The target was a cold-shock protein from Chloroflexota.

Target sequence: MSEKETGTVKWFNAAKGFGFISREEGEDVFVHYSAITADGFRSLEEGQRVKFNIEETPKGLQAADVEIVGGGSGSETSGPTSFW

Starting minibinder sequence: GYELIIEFVDKNGKAVFEIILRNDGNTYYIGAFRNGTPTFFGAKIKGSKFKVSNFVKLLKEIPKSFMIEMFKEAKEKGLKLKIEFFDLDKELQQ

All structures and outcomes described here were computed rather than measured, and real binding may differ from these predictions.

The first step, F41L+G42K, gave a variant predicted to bind the target far worse than the starting design. In the binder's fourth strand, Phe41 had rested against the target's Phe30 and its Lys59 to Gln62 segment, sharing a backbone hydrogen bond with Lys59. Neighbouring Gly42 had only grazed target Phe20. The variant could not be placed reliably on the target. Loss of the ring or crowding by the new lysine could have been responsible, and neither swap was kept.

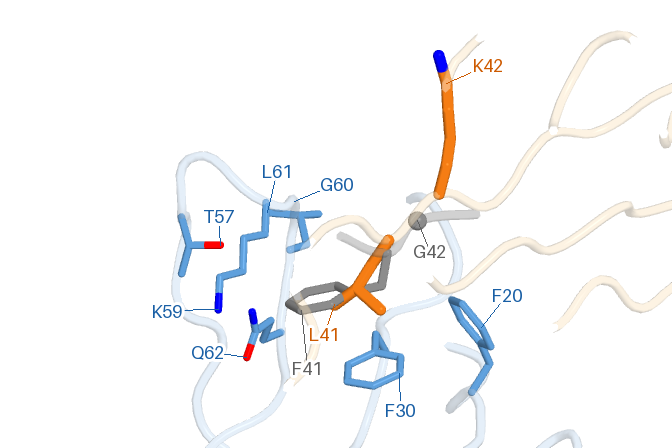
F41L+G42K near target Phe20, Phe30 and Lys59 to Gln62, with old side chains in gray, new ones in orange and target residues in blue. Throughout, dashed lines are the polar contacts of just the one model drawn; a bond that most other predictions lack is treated as absent in the text.

R22Q+P38A appeared highly detrimental to predicted binding. Binder Arg22, in the second strand, had lain against target Trp11, while Pro38, in the fourth, had met target Phe30 and His32 and hydrogen-bonded through its backbone to Lys59. Both swaps reduced the side-chain surface available to aromatic rings, but no dependable complex emerged to show which mattered. The starting design remained the parent sequence.

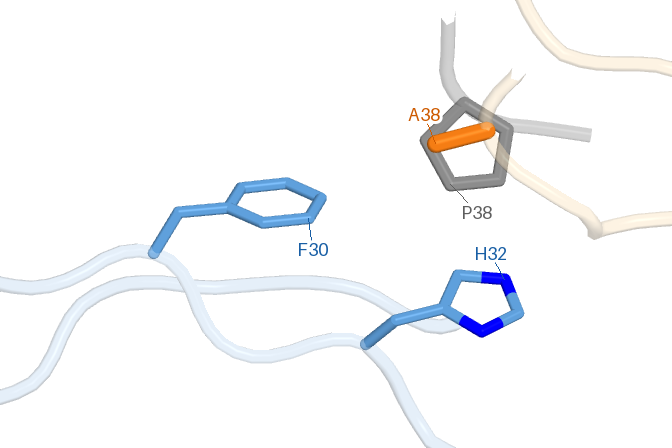
P38A beside target Phe30 and His32.

With E18R+F41Y, the binder was expected to bind much less tightly. Its second-strand Glu18 had formed a salt bridge with target Lys16, which arginine would tend to repel. Tyrosine added a hydroxyl to the ring lodged between target Phe30 and the Lys59 to Gln62 segment. The variant's position on the target was too uncertain to test either explanation, and the pair was dropped.

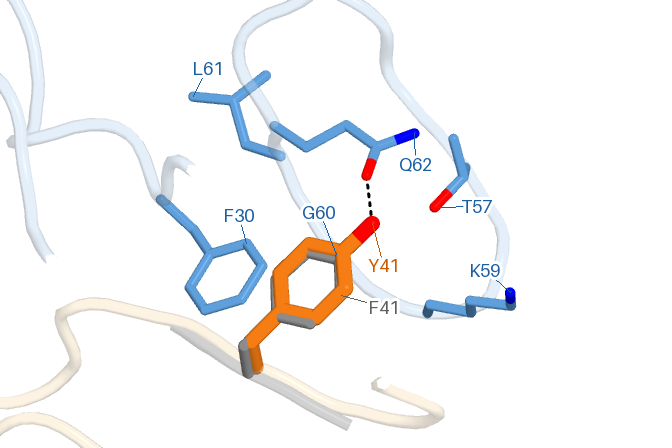
F41Y among target Phe30, Thr57 and Lys59 to Gln62.

With T39I in place, the binder roughly matched the parent sequence in predicted binding. This fourth-strand residue only brushed target Lys59, whether as threonine or isoleucine. The added hydrocarbon apparently found little to cover, and the swap was not retained.

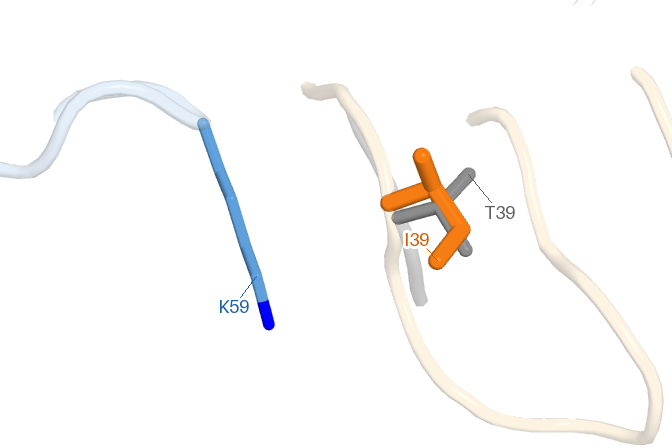
T39I next to target Lys59.

Provided G31V was present, the binder's hold on the target was predicted to tighten. Gly31, in the third strand, had made no lasting contact, whereas valine reached the target's Phe18, Phe20 and Phe30. Binder Phe33 lost its contact with Phe30 in the process. A compact, branched hydrocarbon probably filled the space that glycine had left over these rings, shielding them from water. This variant became the parent sequence.

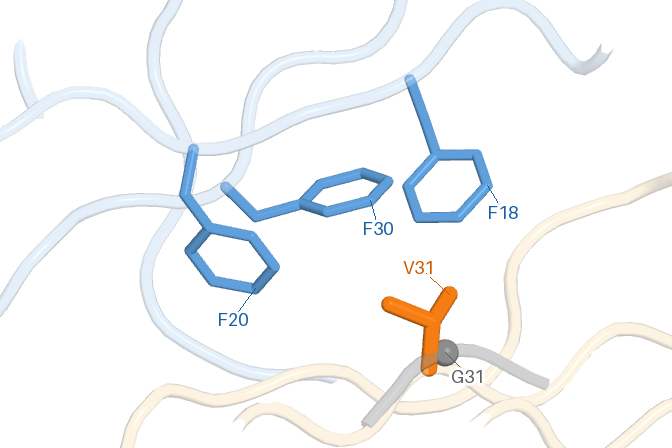
G31V facing target Phe18, Phe20 and Phe30.

The next step, V31T+F41A, produced a binder predicted to bind worse than the new parent sequence. Thr31, similar in shape to valine but more polar, kept target Phe18 and Phe30 and lost Phe20. Ala41 retained target Phe30 and the backbone bond to Lys59, but no longer nestled along Lys59 to Gln62. Both swaps thinned the packing, so either could have contributed, and both were discarded.

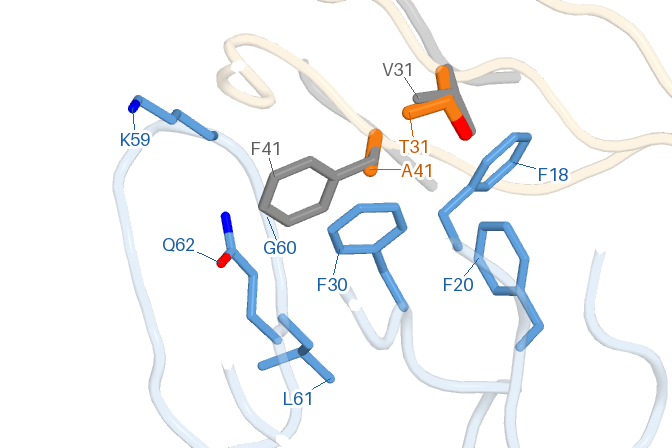
V31T+F41A with target Phe18, Phe20, Phe30 and Lys59 to Gln62.

E3A+R22G appeared inconsequential for modelled binding. The binder gave up a marginal contact between first-strand Glu3 and target Asn13, along with that between Arg22 and target Trp11. Binder Asp24 now leaned on target Lys10 and hydrogen-bonded to Trp11, though it also approached the like charge of target Asp28. Binder Tyr29 lost its hydrogen bond to Lys10 and both its bond and its packing with Asp28. These gains and losses may have offset one another, and the parent sequence stood.

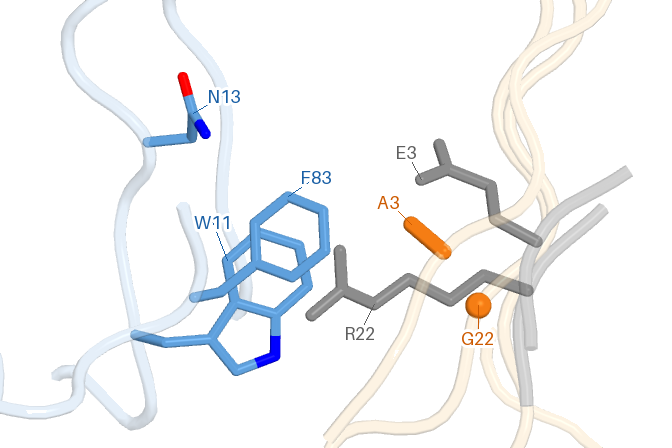
E3A+R22G near target Trp11 and Asn13.

With F40L, the binder was expected to bind about as tightly as before. Both phenylalanine and leucine at this fourth-strand position made only glancing contact with target Lys59. The ring therefore seemed to contribute little to recognition, and the swap was not adopted.

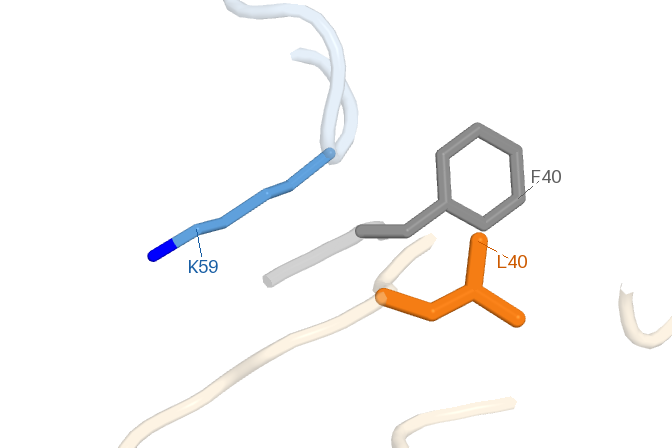
F40L beside target Lys59.

With F40Q+A43N in place, the binder underperformed the parent sequence in predicted binding. Gln40 settled against target Lys59 and hydrogen-bonded to its backbone. Further along the same strand, Asn43 preserved alanine's contacts with target Phe20 and Asp28 and added a bond to the Asp28 backbone. The contacts alone did not explain the decline, although amides must shed water to enter an interface, and their new bonds may not have repaid that cost. Neither swap was kept.

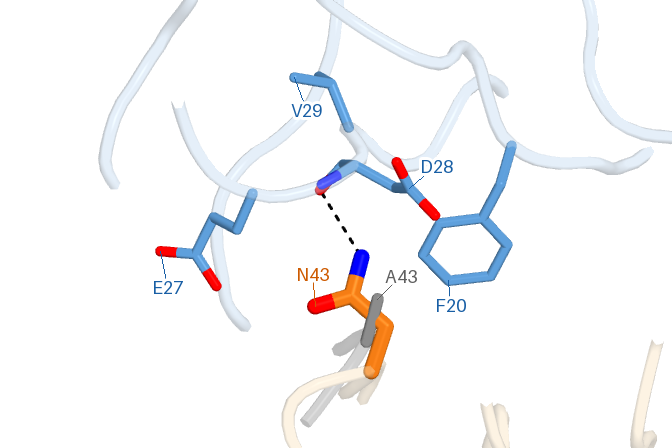
A43N with target Phe20, Glu27, Asp28 and Val29.

When R22Y+Y29W was present, the binder's hold was predicted to loosen greatly. Third-strand Tyr29 had lain against target Trp11, Phe20 and Asp28 while hydrogen-bonding to Lys10 and Asp28, and binder Arg22 had also touched Trp11. Tryptophan is larger than tyrosine and lacks its hydroxyl, and another ring at position 22 might have crowded the same region. No trustworthy arrangement was obtained to distinguish these possibilities, and the pair was set aside.

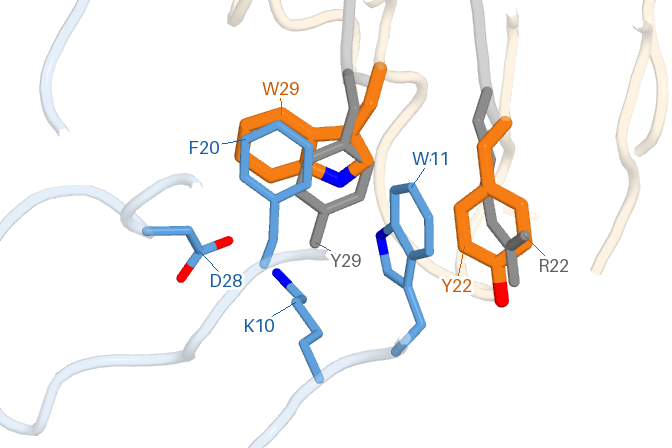
R22Y+Y29W around target Lys10, Trp11, Phe20 and Asp28.

The F40V+F41D variant was computed to bind the target far worse, with no well-defined bound structure. Binder Phe40 had been peripheral and had already tolerated leucine, so suspicion fell mainly on position 41. There a short, charged side chain replaced the ring that had covered target Phe30 and Lys59 to Gln62. An effect of the valine could not be excluded, and the parent sequence was unchanged.

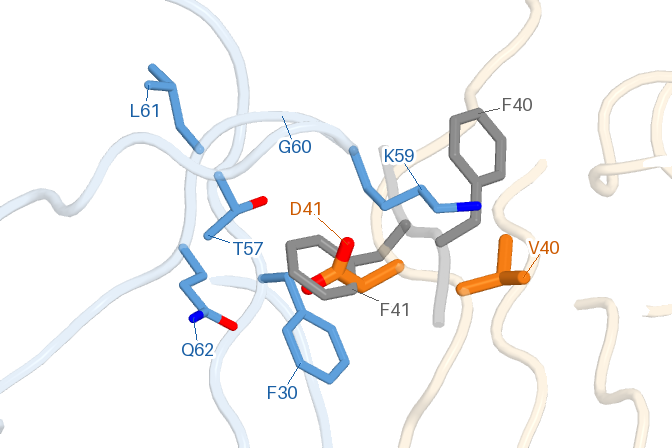
F40V+F41D near target Phe30, Thr57 and Lys59 to Gln62.

E18V appeared to make little difference to predicted binding. It removed the salt bridge from binder Glu18 to target Lys16, and valine found no regular partner. Ion pairs near solvent often yield little net energy because water stabilizes the separated charges, which may have been the case here. The swap was not carried forward.

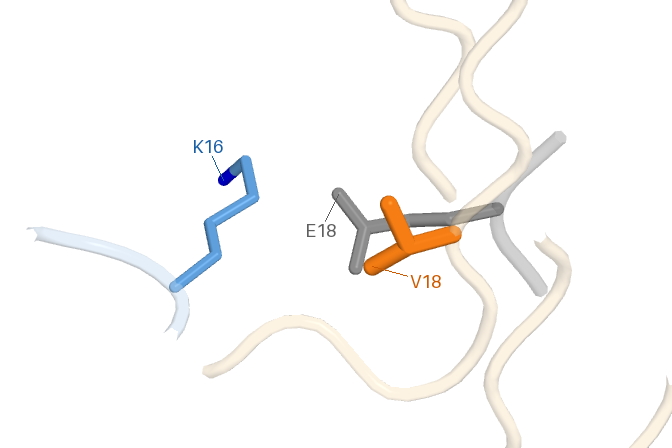
E18V opposite target Lys16.

With P38I, the binder was expected to bind less tightly. Isoleucine touched target Phe30 and His32 as proline had, and the backbone hydrogen bond to target Lys59 survived, so the contacts offered no explanation. Proline's ring may have fitted more closely or held the binder's fourth strand in a suitable shape. The parent sequence kept Pro38.

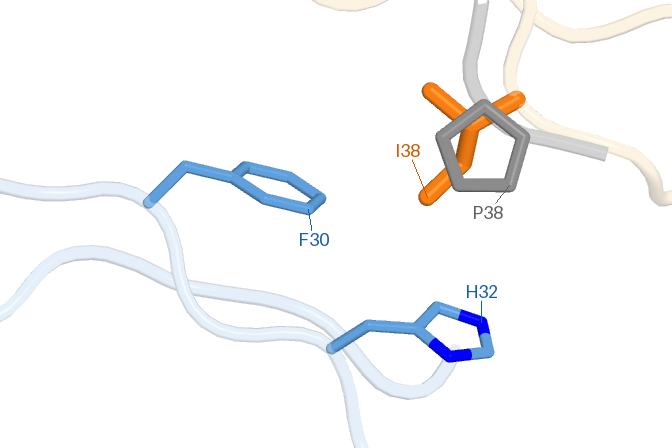
P38I against target Phe30 and His32.

With F33Y+F41Y in place, the binder fell short of the parent sequence in computed binding. Third-strand Tyr33 stayed on target Phe18 and gained a hydrogen bond to the backbone of target Lys16. Tyr41 retained the phenylalanine's contacts and added bonds to target Thr57 and Gln62. The loss was not evident from these contacts, though partly burying either hydroxyl might have cost more than its bonding returned. Both swaps were rejected.

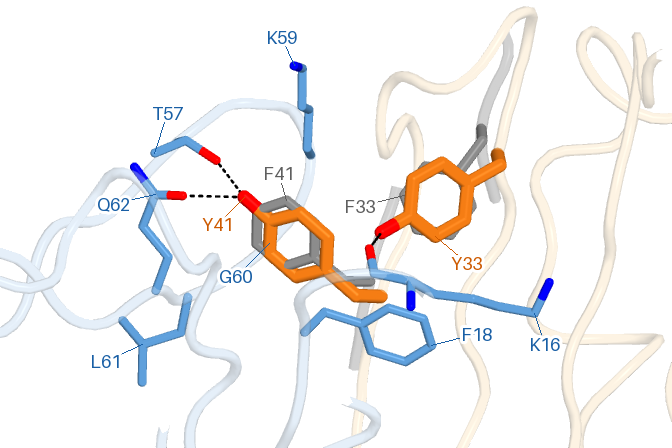
F33Y+F41Y with target Lys16, Phe18, Thr57 and Lys59 to Gln62.

Provided N23Q+F33L was present, the binder's grip was predicted to tighten. Position 23, in the second strand, had no persistent contact before or after, and Leu33 met target Phe18 as phenylalanine had. The salt bridge between binder Asp24 and target Lys10 disappeared, so the contacts gave no clear reason for the gain. Leucine may have fitted better beside binder Val31, or glutamine may have favored the strand, but neither was tested alone. Both joined G31V in the parent sequence.

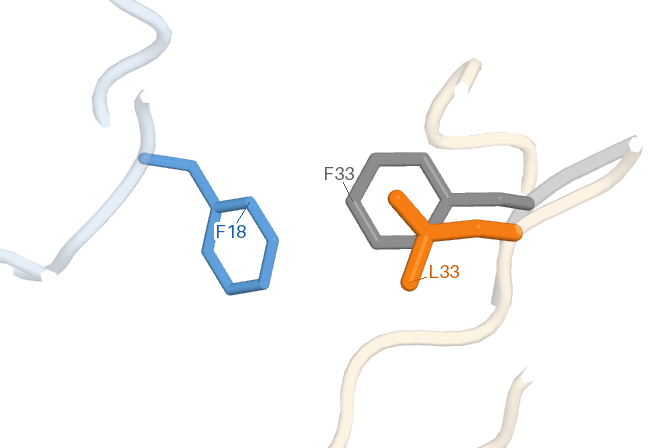
F33L beside target Phe18.

The E73I step gave a binder predicted to bind about the same as this parent sequence. The position lay in the binder's second helix, where neither glutamate nor isoleucine engaged the target. Removing a charge away from the interface apparently mattered little, and the swap was left out.

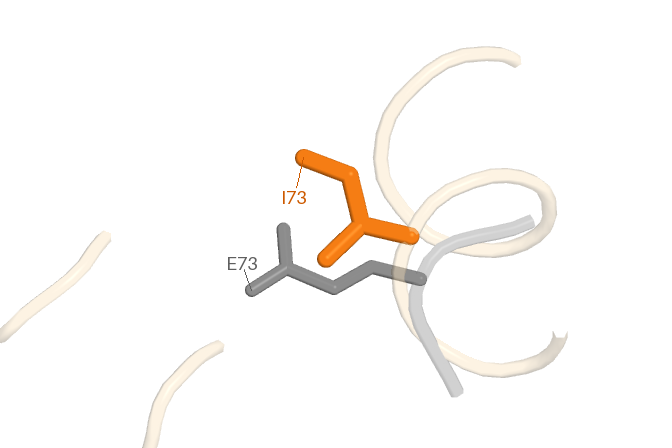
E73I on the binder, with no target residue near enough to be drawn.

Y29R+F41G appeared severely detrimental to predicted binding. It removed the binder's tyrosine from target Lys10, Trp11, Phe20 and Asp28, and its phenylalanine from target Phe30 and Lys59 to Gln62. No credible complex remained. Stripping aromatic packing from both regions was a plausible cause, although the share of each swap was unknown, and neither was retained.

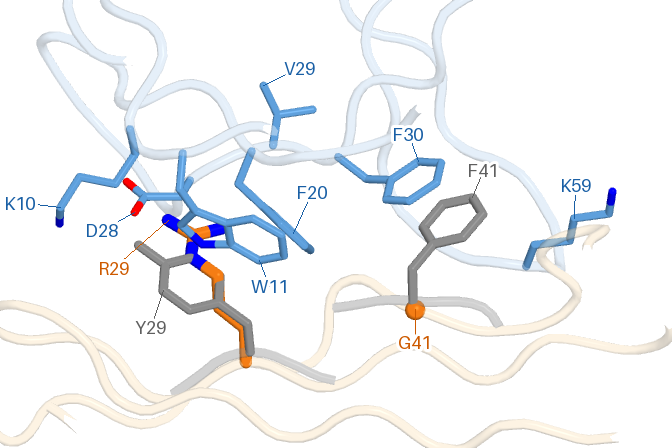
Y29R+F41G laid onto the parent sequence's pose, near target Lys10, Trp11, Phe20, Asp28, Phe30 and Lys59.

The best design overall carried N23Q+G31V+F33L. It was predicted to bind far better than the starting design, and its interface was modelled with confidence.

Final sequence: GYELIIEFVDKNGKAVFEIILRQDGNTYYIVALRNGTPTFFGAKIKGSKFKVSNFVKLLKEIPKSFMIEMFKEAKEKGLKLKIEFFDLDKELQQ

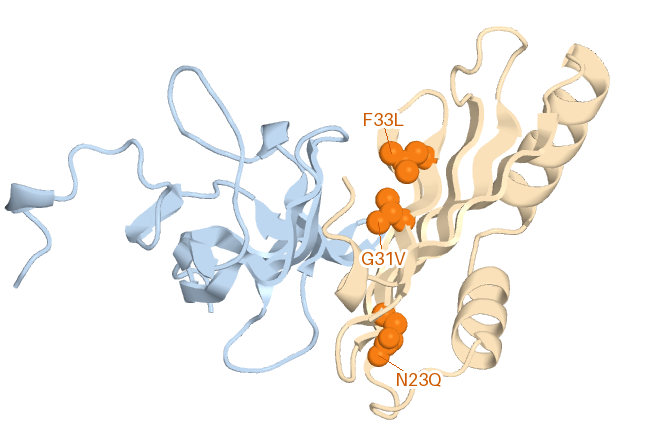
The whole final complex, with the target in pale blue, the binder in pale orange and side chains that differ from the start as orange spheres.

The predictions favored a binder whose strands covered the target's aromatic face, formed by Trp11, Phe18, Phe20, Phe30 and His32, with closely fitting, mostly nonpolar side chains. The clearest preference was for valine at binder position 31, over the target's phenylalanines. Around it, binder Ile20 and Leu33 covered target Phe18, the leucine having been favored together with Gln23. Proline was preferred at position 38, against target Phe30 and His32, and a small alanine at 43 met target Phe20 and Asp28. Binder Tyr29 combined ring packing with hydrogen bonds to target Lys10 and Asp28, while binder Phe41 lay along target Lys59 to Gln62 and paired with the Lys59 backbone. Every variant that altered either aromatic residue fared worse, although each carried another swap as well.

The predictions were largely indifferent to the lone swaps at binder positions 18, 39, 40 and 73. They disfavored variants that shrank Phe41, placed charge on the aromatic face, or exchanged nonpolar contact residues for polar ones, even when new hydrogen bonds formed. What they favored was keeping Tyr29, Pro38 and Phe41 and filling the space between them with compact hydrocarbon.